# Designing a minibinder for Cmr5

This site on Cmr5, a CRISPR type III-B/RAMP module-associated protein from Cyanobacteriota, poses a problem of mixed chemistry. Its helices display aromatic rings among small, polar and charged side chains, next to an acidic loop. A binder has to cover the nonpolar surface while finding partners for any polar groups it takes out of water.

Target sequence: MKLDSRKFSKEAYAALTAIEQELDNKYHKKASSLVQGLTAYISTWGLHRLSGDAKKFLNGKAEDTKYKGRVYKKFLYSLKSFSGHNFNVDDEGSLINMPLKEYTALNRLAIELAREWSFWASAVLGEPEE

Starting binder, 67 residues: SAEEAERRVNEAIEKYVREGLLTPEEAEGVRRNAQEAIEMGINMEQVYRGVLLFVKQIAEERAAERQ

Folding the sequences together gives this model.
Amino acid sequence: MKLDSRKFSKEAYAALTAIEQELDNKYHKKASSLVQGLTAYISTWGLHRLSGDAKKFLNGKAEDTKYKGRVYKKFLYSLKSFSGHNFNVDDEGSLINMPLKEYTALNRLAIELAREWSFWASAVLGEPEE
Amino acid sequence: SAEEAERRVNEAIEKYVREGLLTPEEAEGVRRNAQEAIEMGINMEQVYRGVLLFVKQIAEERAAERQ
């Protein structure tokens, strides 16, 4: 399918701007680092693992890692809105049990969206911390 | 540069595997996925930078779990 690259940029920029506005400034560069690793994450472990990690970090007791859950959840919501797929962001089971052809197509699209997020991350959230 | 980014990835992976924070199997999978992305025409520096940040994140999380 031939996609207008500006639609990917518009979605990524809007979502990253929301993250910038919602997260405490002290997490912006950490979020940038997290975002720029998403392509590798999804290509290696898949969207279902990302959904589970989002829940783990948001429900965890360590306050300084909750930003990870917020970023992952924002990405999943952005993907759901952008793709039109009806999966449940808060239930990794909806991805685990997704028919293989649908999951594979969604996972491929997610990698493309994550690549676009990575491109804009430094401009919106700042350079990654080392 | 892409060459610098690749060198940093290799250094990080070697360190994390030696420290037990990344398994050899995970290291191989990450390298293979990186190579596939490059073969598809994705910018090499972007690929390696993303890999570096991902493996650092894994290692940091696992190191924190040991404390």

All structures and binding effects here are computed estimates, and none has been tested by experiment.

At the start, the binder's third helix lays L53, F54, Q57, I58 and E61 against the target. Its first helix contributes R8, its second N33, and a loop I42. Mutations always refer to the binder, and each design is compared with the current lead, initially the starting binder.

## The helical face and the binder loop

Problem: Do E to K at position 26, L to Q at 53, F to L at 54 and E to K at 61 together impair binding?

Solution: Yes, predicted binding is severely impaired. In the lead, E26 grazes target W45, L53 and F54 supply packing, and E61 forms a salt bridge with target K68. The mutant has no reliable modeled placement. Altered packing and charge reversal are both plausible causes, but they cannot be separated here.

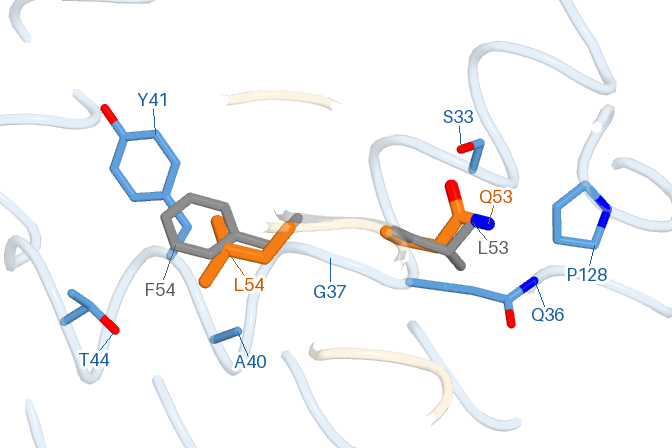
F to L at 54 and L to Q at 53 are overlaid on the earlier pose, with old side chains gray, new ones orange, and target residues including Q36, Y41 and T44 blue. The close-ups each come from a single predicted structure, whose polar contacts are dashed; some don't hold up in repeat predictions, and the text doesn't count them.

Problem: Is the interaction likely to be reinforced by F to N at position 54?

Solution: No, it is predicted to be badly undermined. Binder F54 rests against target A40, Y41, T44 and W45, and with asparagine no convincing complex emerges. A small polar amide probably makes a poor partner for this largely nonpolar patch.

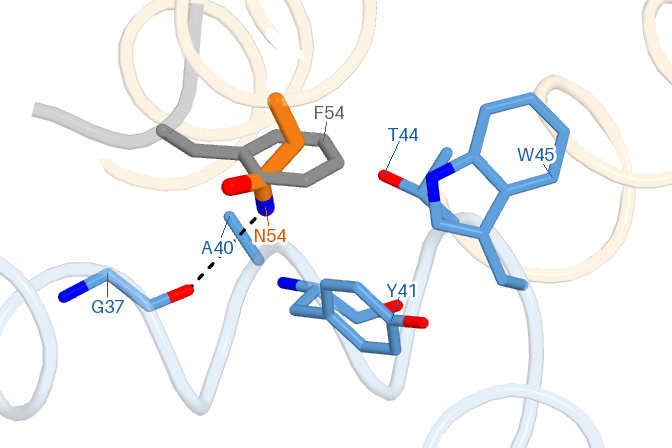
F to N at 54, with target A40, Y41, T44 and W45.

Problem: Does I to W at position 42 weaken or strengthen binding?

Solution: It strengthens predicted binding. From the binder loop, isoleucine meets only target R115, while tryptophan also reaches T39 and I111. The broad indole ring likely covers nonpolar surface beyond the reach of the smaller side chain. This design becomes the current lead.

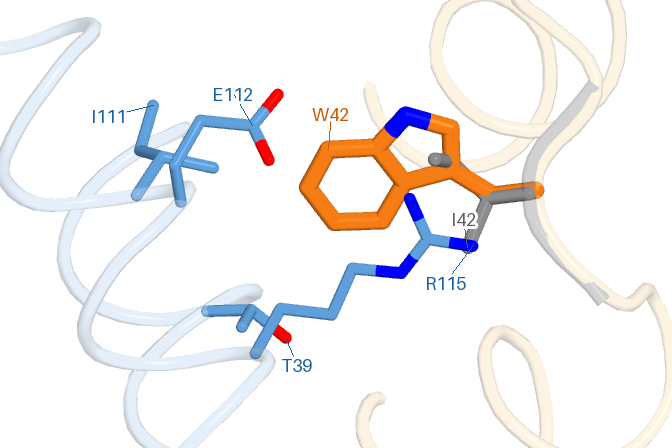
I to W at 42, with target T39, I111 and R115.

Problem: Do N to G at position 33, R to G at 49, I to M at 58 and R to V at 62 impair binding?

Solution: Yes, modeled binding suffers greatly. Binder N33 hydrogen-bonds to target T44 and the S43 backbone, and binder I58 leans on target W45, while the arginines make only glancing contact. The mutant cannot be placed with confidence. Glycines remove side chains and may loosen both helices, though no single mutation can be blamed.

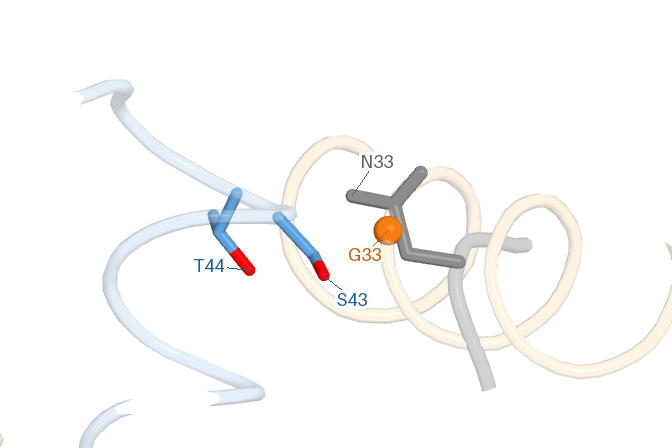
N to G at 33, with target S43 and T44.

## The aromatic patch and its polar surroundings

Problem: Is the interaction likely to be reinforced by V to I at position 30 with L to E at 53?

Solution: Yes, it is predicted to be reinforced. Either residue at 30 only brushes target T44. Binder E53 keeps leucine's packing against target S33, Q36 and P128 and adds a hydrogen bond to S33, so a polar tip may suit this spot. Elsewhere, binder Q46 and K56 gain hydrogen bonds to the backbones of target R115 and E129, respectively, and binder E60 pairs with target K68. Both mutations enter the current lead.

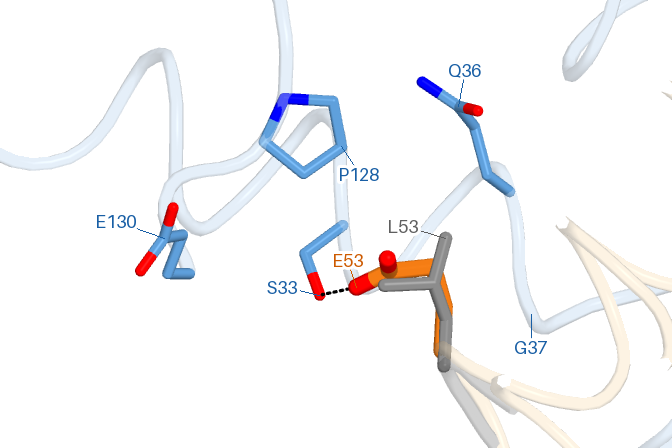
L to E at 53, with target S33, Q36 and P128.

Problem: Do F to A at position 54 and Q to T at 57 weaken or strengthen binding?

Solution: They weaken predicted binding. Alanine still touches target A40 and Y41 but loses T44 and W45, while residue 57 trades target L34 for F57. Binder E26, I30 and I58 pick up contacts on the aromatic patch, but W42, Q46 and E53 lose interactions elsewhere. The binder seems to resettle without fully compensating.

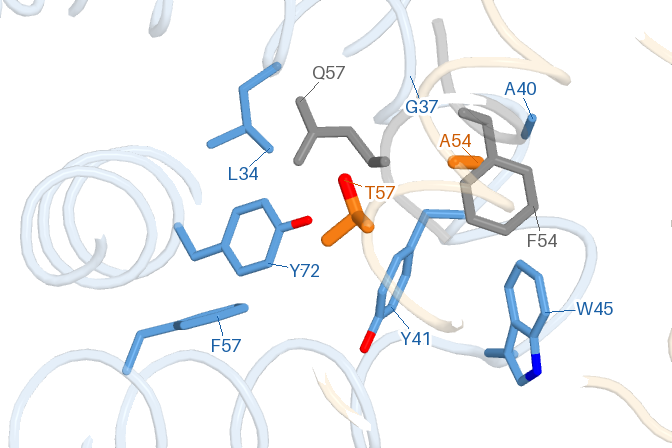
F to A at 54 and Q to T at 57, with target L34, A40, Y41 and F57.

Problem: Does N to Q at position 33 impair binding?

Solution: No, computed binding is left about intact. Hydrogen bonds to target S43 and T44 give way to packing against S43, suggesting that those bonds are dispensable. The current lead keeps asparagine.

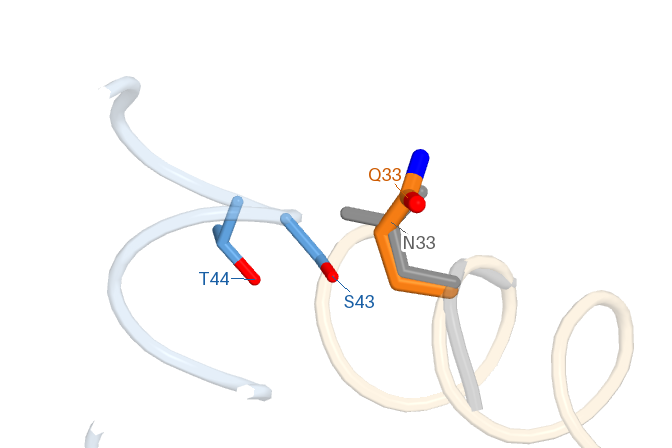
N to Q at 33, with target S43 and T44.

Problem: Is the interaction likely to be reinforced by R to K at position 8?

Solution: No, it is expected to stay much as it is. Binder R8 pairs with target E130 in the starting model but has no steady partner in this lead, and lysine only skims E130. The swap preserves charge at an apparently loose contact, and the lead retains R8.

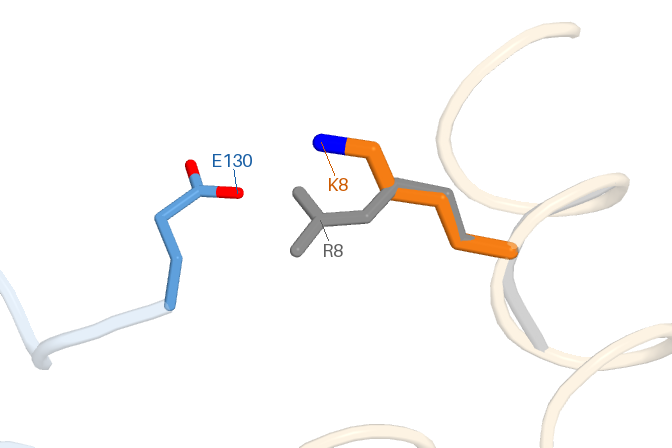
R to K at 8, with target E130.

Problem: Do N to Q at position 33, E to I at 36, N to D at 43 and V to S at 51 weaken or strengthen binding?

Solution: They strengthen modeled binding. Binder Q33 lies against target S43 and T44 in place of the earlier hydrogen bonds. Binder residue 36 still has no steady contact, while 43 and 51 remain at the fringes of target R115 and A40, respectively. These contacts do not explain the gain. All four mutations pass into the current lead.

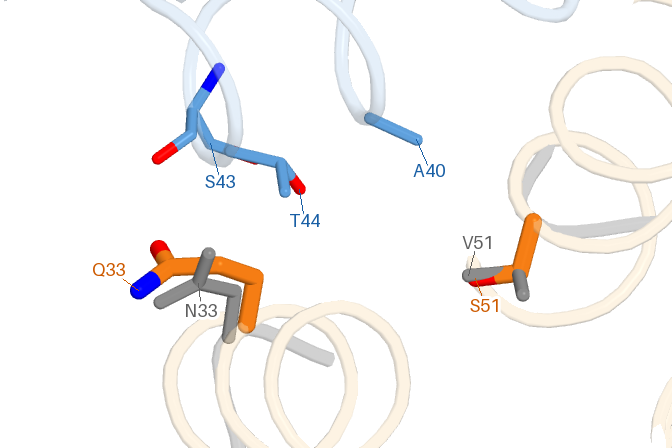
N to Q at 33 and V to S at 51, with target A40, S43 and T44.

## The third helix and its neighbors

Problem: Does F to L at position 54 impair binding?

Solution: Yes, predicted binding falls sharply. Leucine keeps target A40, Y41 and W45 but loses T44. Hydrophobicity alone appears insufficient, and the flat ring's fit may matter. Size is no simple guide either, since the earlier design containing alanine loses less against its own lead.

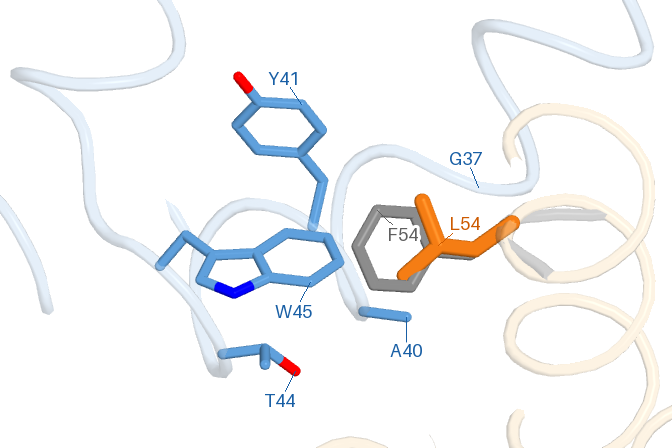
F to L at 54, with target A40, Y41, T44 and W45.

Problem: Is the interaction likely to be reinforced by E to D at position 53?

Solution: No, it is predicted to be severely undermined, and no dependable bound arrangement appears. Aspartate keeps the charge but is one methylene shorter. It may be unable to hydrogen-bond to target S33 while also packing against Q36 and P128, as glutamate does.

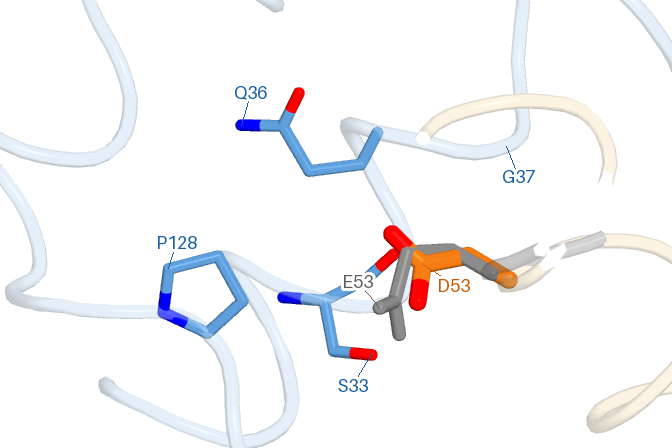
E to D at 53, with target S33, Q36 and P128.

Problem: Does I to V at position 30 weaken or strengthen binding?

Solution: Neither; modeled binding is about steady. Both residues sit at the edge of target T44. This reversal suggests that binder E53 supplies the gain in the earlier paired mutation. The lead keeps I30.

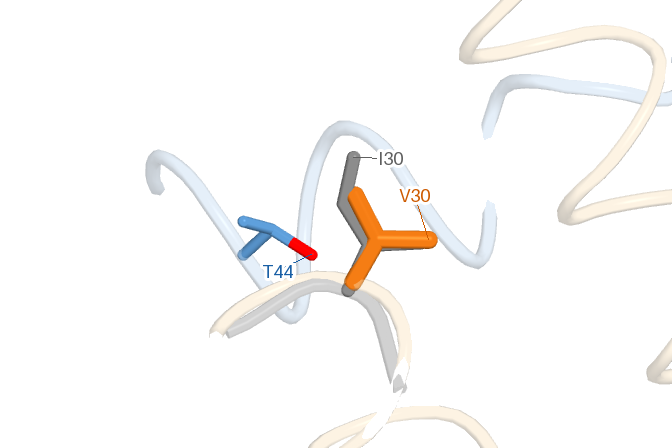
I to V at 30, with target T44.

Problem: Do Q to F at position 46 and E to R at 53 impair binding?

Solution: Yes, computed binding is impaired. Binder F46 packs against target R115 and S118 but gives up the backbone hydrogen bond. Binder R53 keeps target Q36 and P128 but loses S33. Binder K56 also releases target E129, although binder Q57 gains a hydrogen bond to target Y72. The new contacts apparently fail to repay the lost ones.

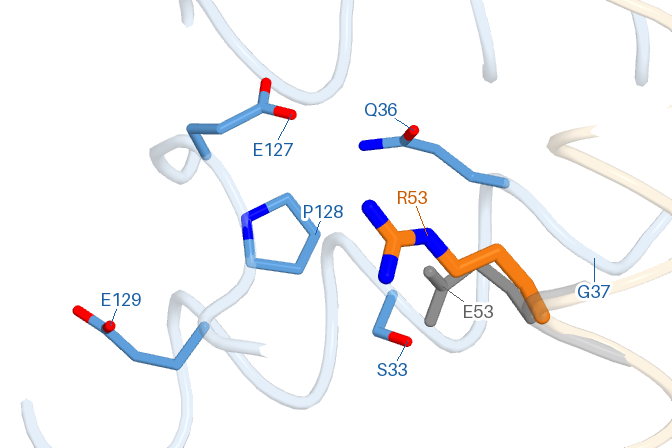
E to R at 53, with target S33, Q36, P128 and E129.

Problem: Is the interaction likely to be reinforced by Q to Y at position 33, F to Y at 54, K to Y at 56 and Q to M at 57?

Solution: No, it is expected to be greatly undermined. In the lead, these positions engage target S43, the aromatic patch, E129 and L34, whereas the mutant finds no trustworthy placement. Crowding or a buried hydroxyl at 54 could contribute, but the cause is unresolved.

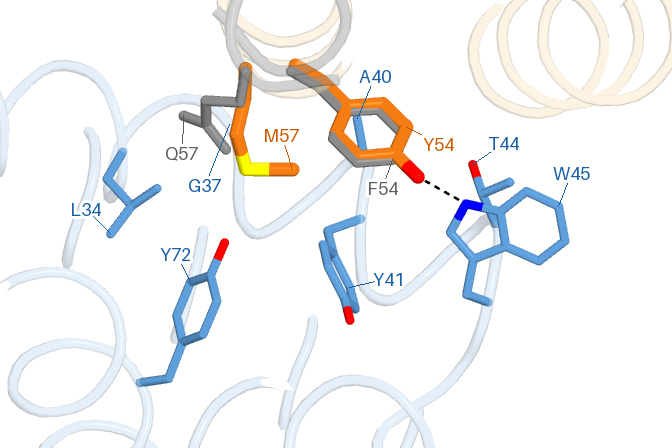
F to Y at 54 and Q to M at 57, with target L34, Y41, W45 and Y72.

Problem: Does F to N at position 54 weaken or strengthen binding in the current lead?

Solution: It greatly weakens predicted binding. Without the ring against target A40, Y41, T44 and W45, the model again yields no convincing complex. The gains made elsewhere apparently cannot replace this packing.

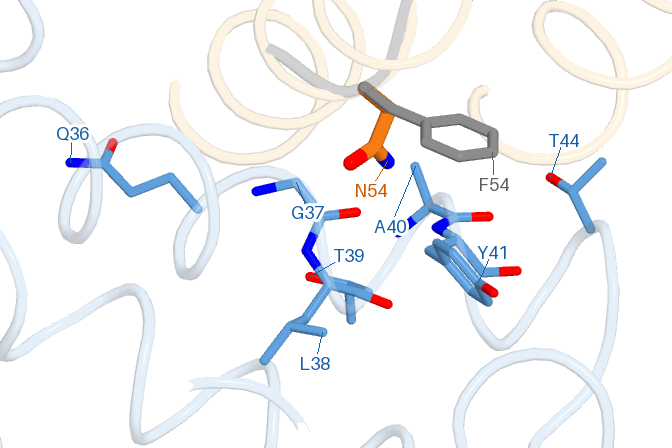
F to N at 54, overlaid on the earlier pose, with target A40, Y41 and T44.

Problem: Do I to V at position 30 and E to D at 53 impair binding?

Solution: Yes, modeled binding is severely impaired, and the binder's placement becomes uncertain. Valine alone is tolerated near target T44, while aspartate alone is damaging, so the shortened side chain near target S33 is the likely cause.

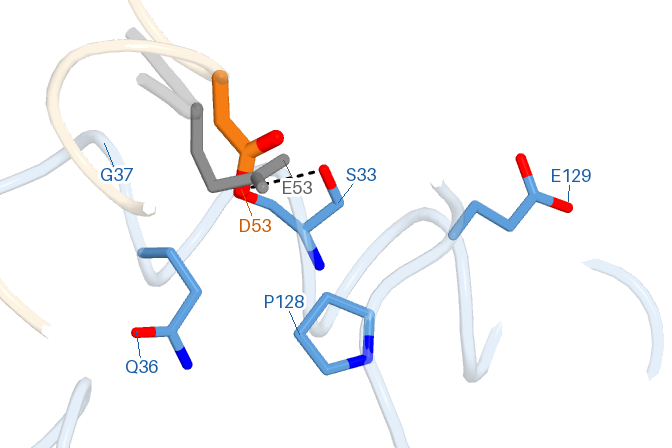
E to D at 53, with target S33, Q36, P128 and E129.

## The charged flanks and the center

Problem: Is the interaction likely to be reinforced by K to S at position 56?

Solution: No, it is predicted to be strongly undermined. Binder K56 hydrogen-bonds to the backbone of target E129, whereas serine holds no lasting contact. Lysine probably offers both the reach and the positive charge that suit this acidic loop.

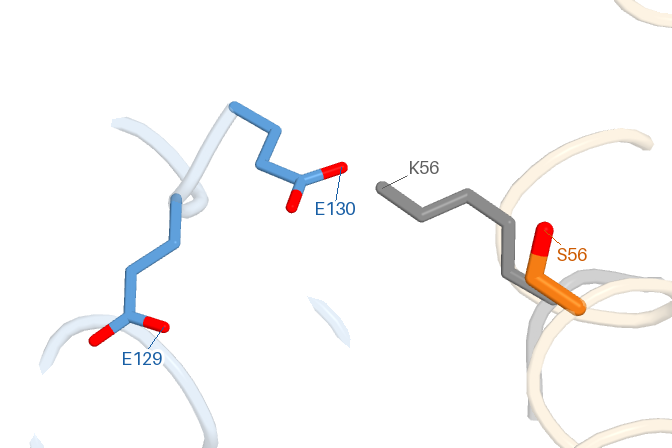
K to S at 56, with target E129 and E130.

Problem: Does E to Y at position 61 weaken or strengthen binding?

Solution: It weakens computed binding by a wide margin. Binder E61 touches target F57 and forms a salt bridge with K68, despite lying near the target's like-charged D53. Tyrosine keeps F57 and adds packing and a hydrogen bond with target K56, but loses the bridge. That charge pairing seems worth more than the replacements.

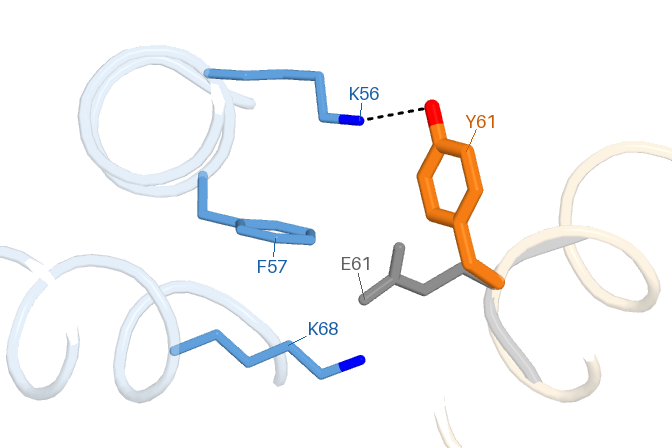
E to Y at 61, with target K56, F57 and K68.

Problem: Do I to Q at position 30 and F to I at 54 impair binding?

Solution: Yes, predicted binding is heavily impaired, with no reliable pose. Binder I30 only grazes target T44, while F54 covers the aromatic patch. The other results at 54 point to the lost ring, although glutamine may contribute.

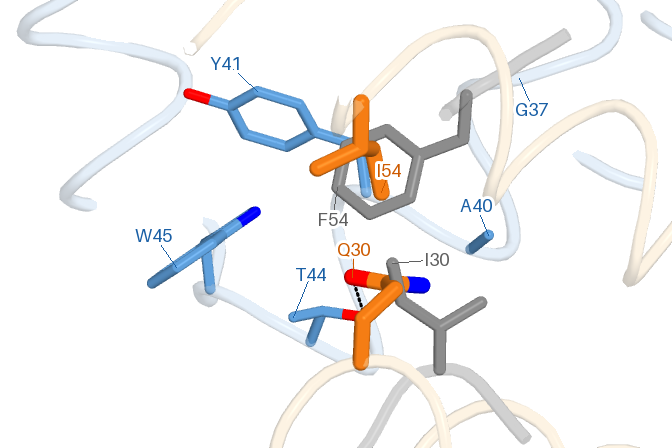
F to I at 54 and I to Q at 30, with target A40, Y41, T44 and W45.

## The whole interface

The best design carries V to I at position 30, N to Q at 33, E to I at 36, I to W at 42, N to D at 43, V to S at 51 and L to E at 53. It is predicted to bind far better than the start, and its interface is modeled with confidence.

Final sequence: SAEEAERRVNEAIEKYVREGLLTPEEAEGIRRQAQIAIEMGWDMEQVYRGSLEFVKQIAEERAAERQ

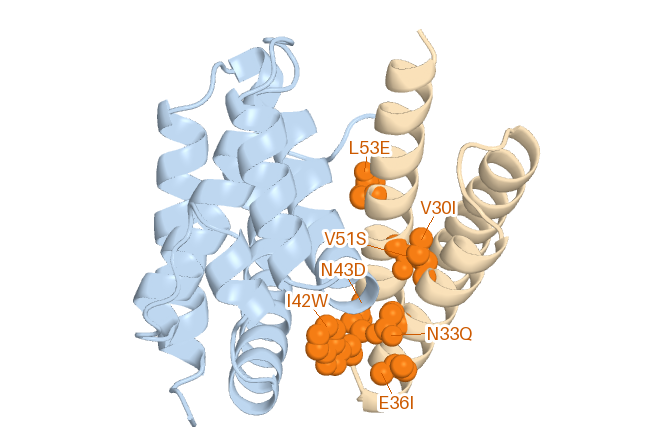
The final complex, with the target pale blue, the binder pale orange and side chains that differ from the start as orange spheres.

At the center, the predictions favor phenylalanine at binder position 54, against target A40, Y41, T44 and W45. They also favor a broad tryptophan ring at 42, spanning target T39, I111 and R115.

Around these rings, they favor polar side chains with enough reach: glutamate at 53 for target S33, lysine at 56 for the target E129 backbone, and glutamate at 61 for target K68. Binder Q46 and E60 add polar contacts whose individual value is untested, while positions 8, 30 and 33 tolerate conservative swaps.

The predictions argue against replacing binder F54 with aliphatic or small polar residues, shortening E53 or K56, or trading the E61 salt bridge for aromatic packing.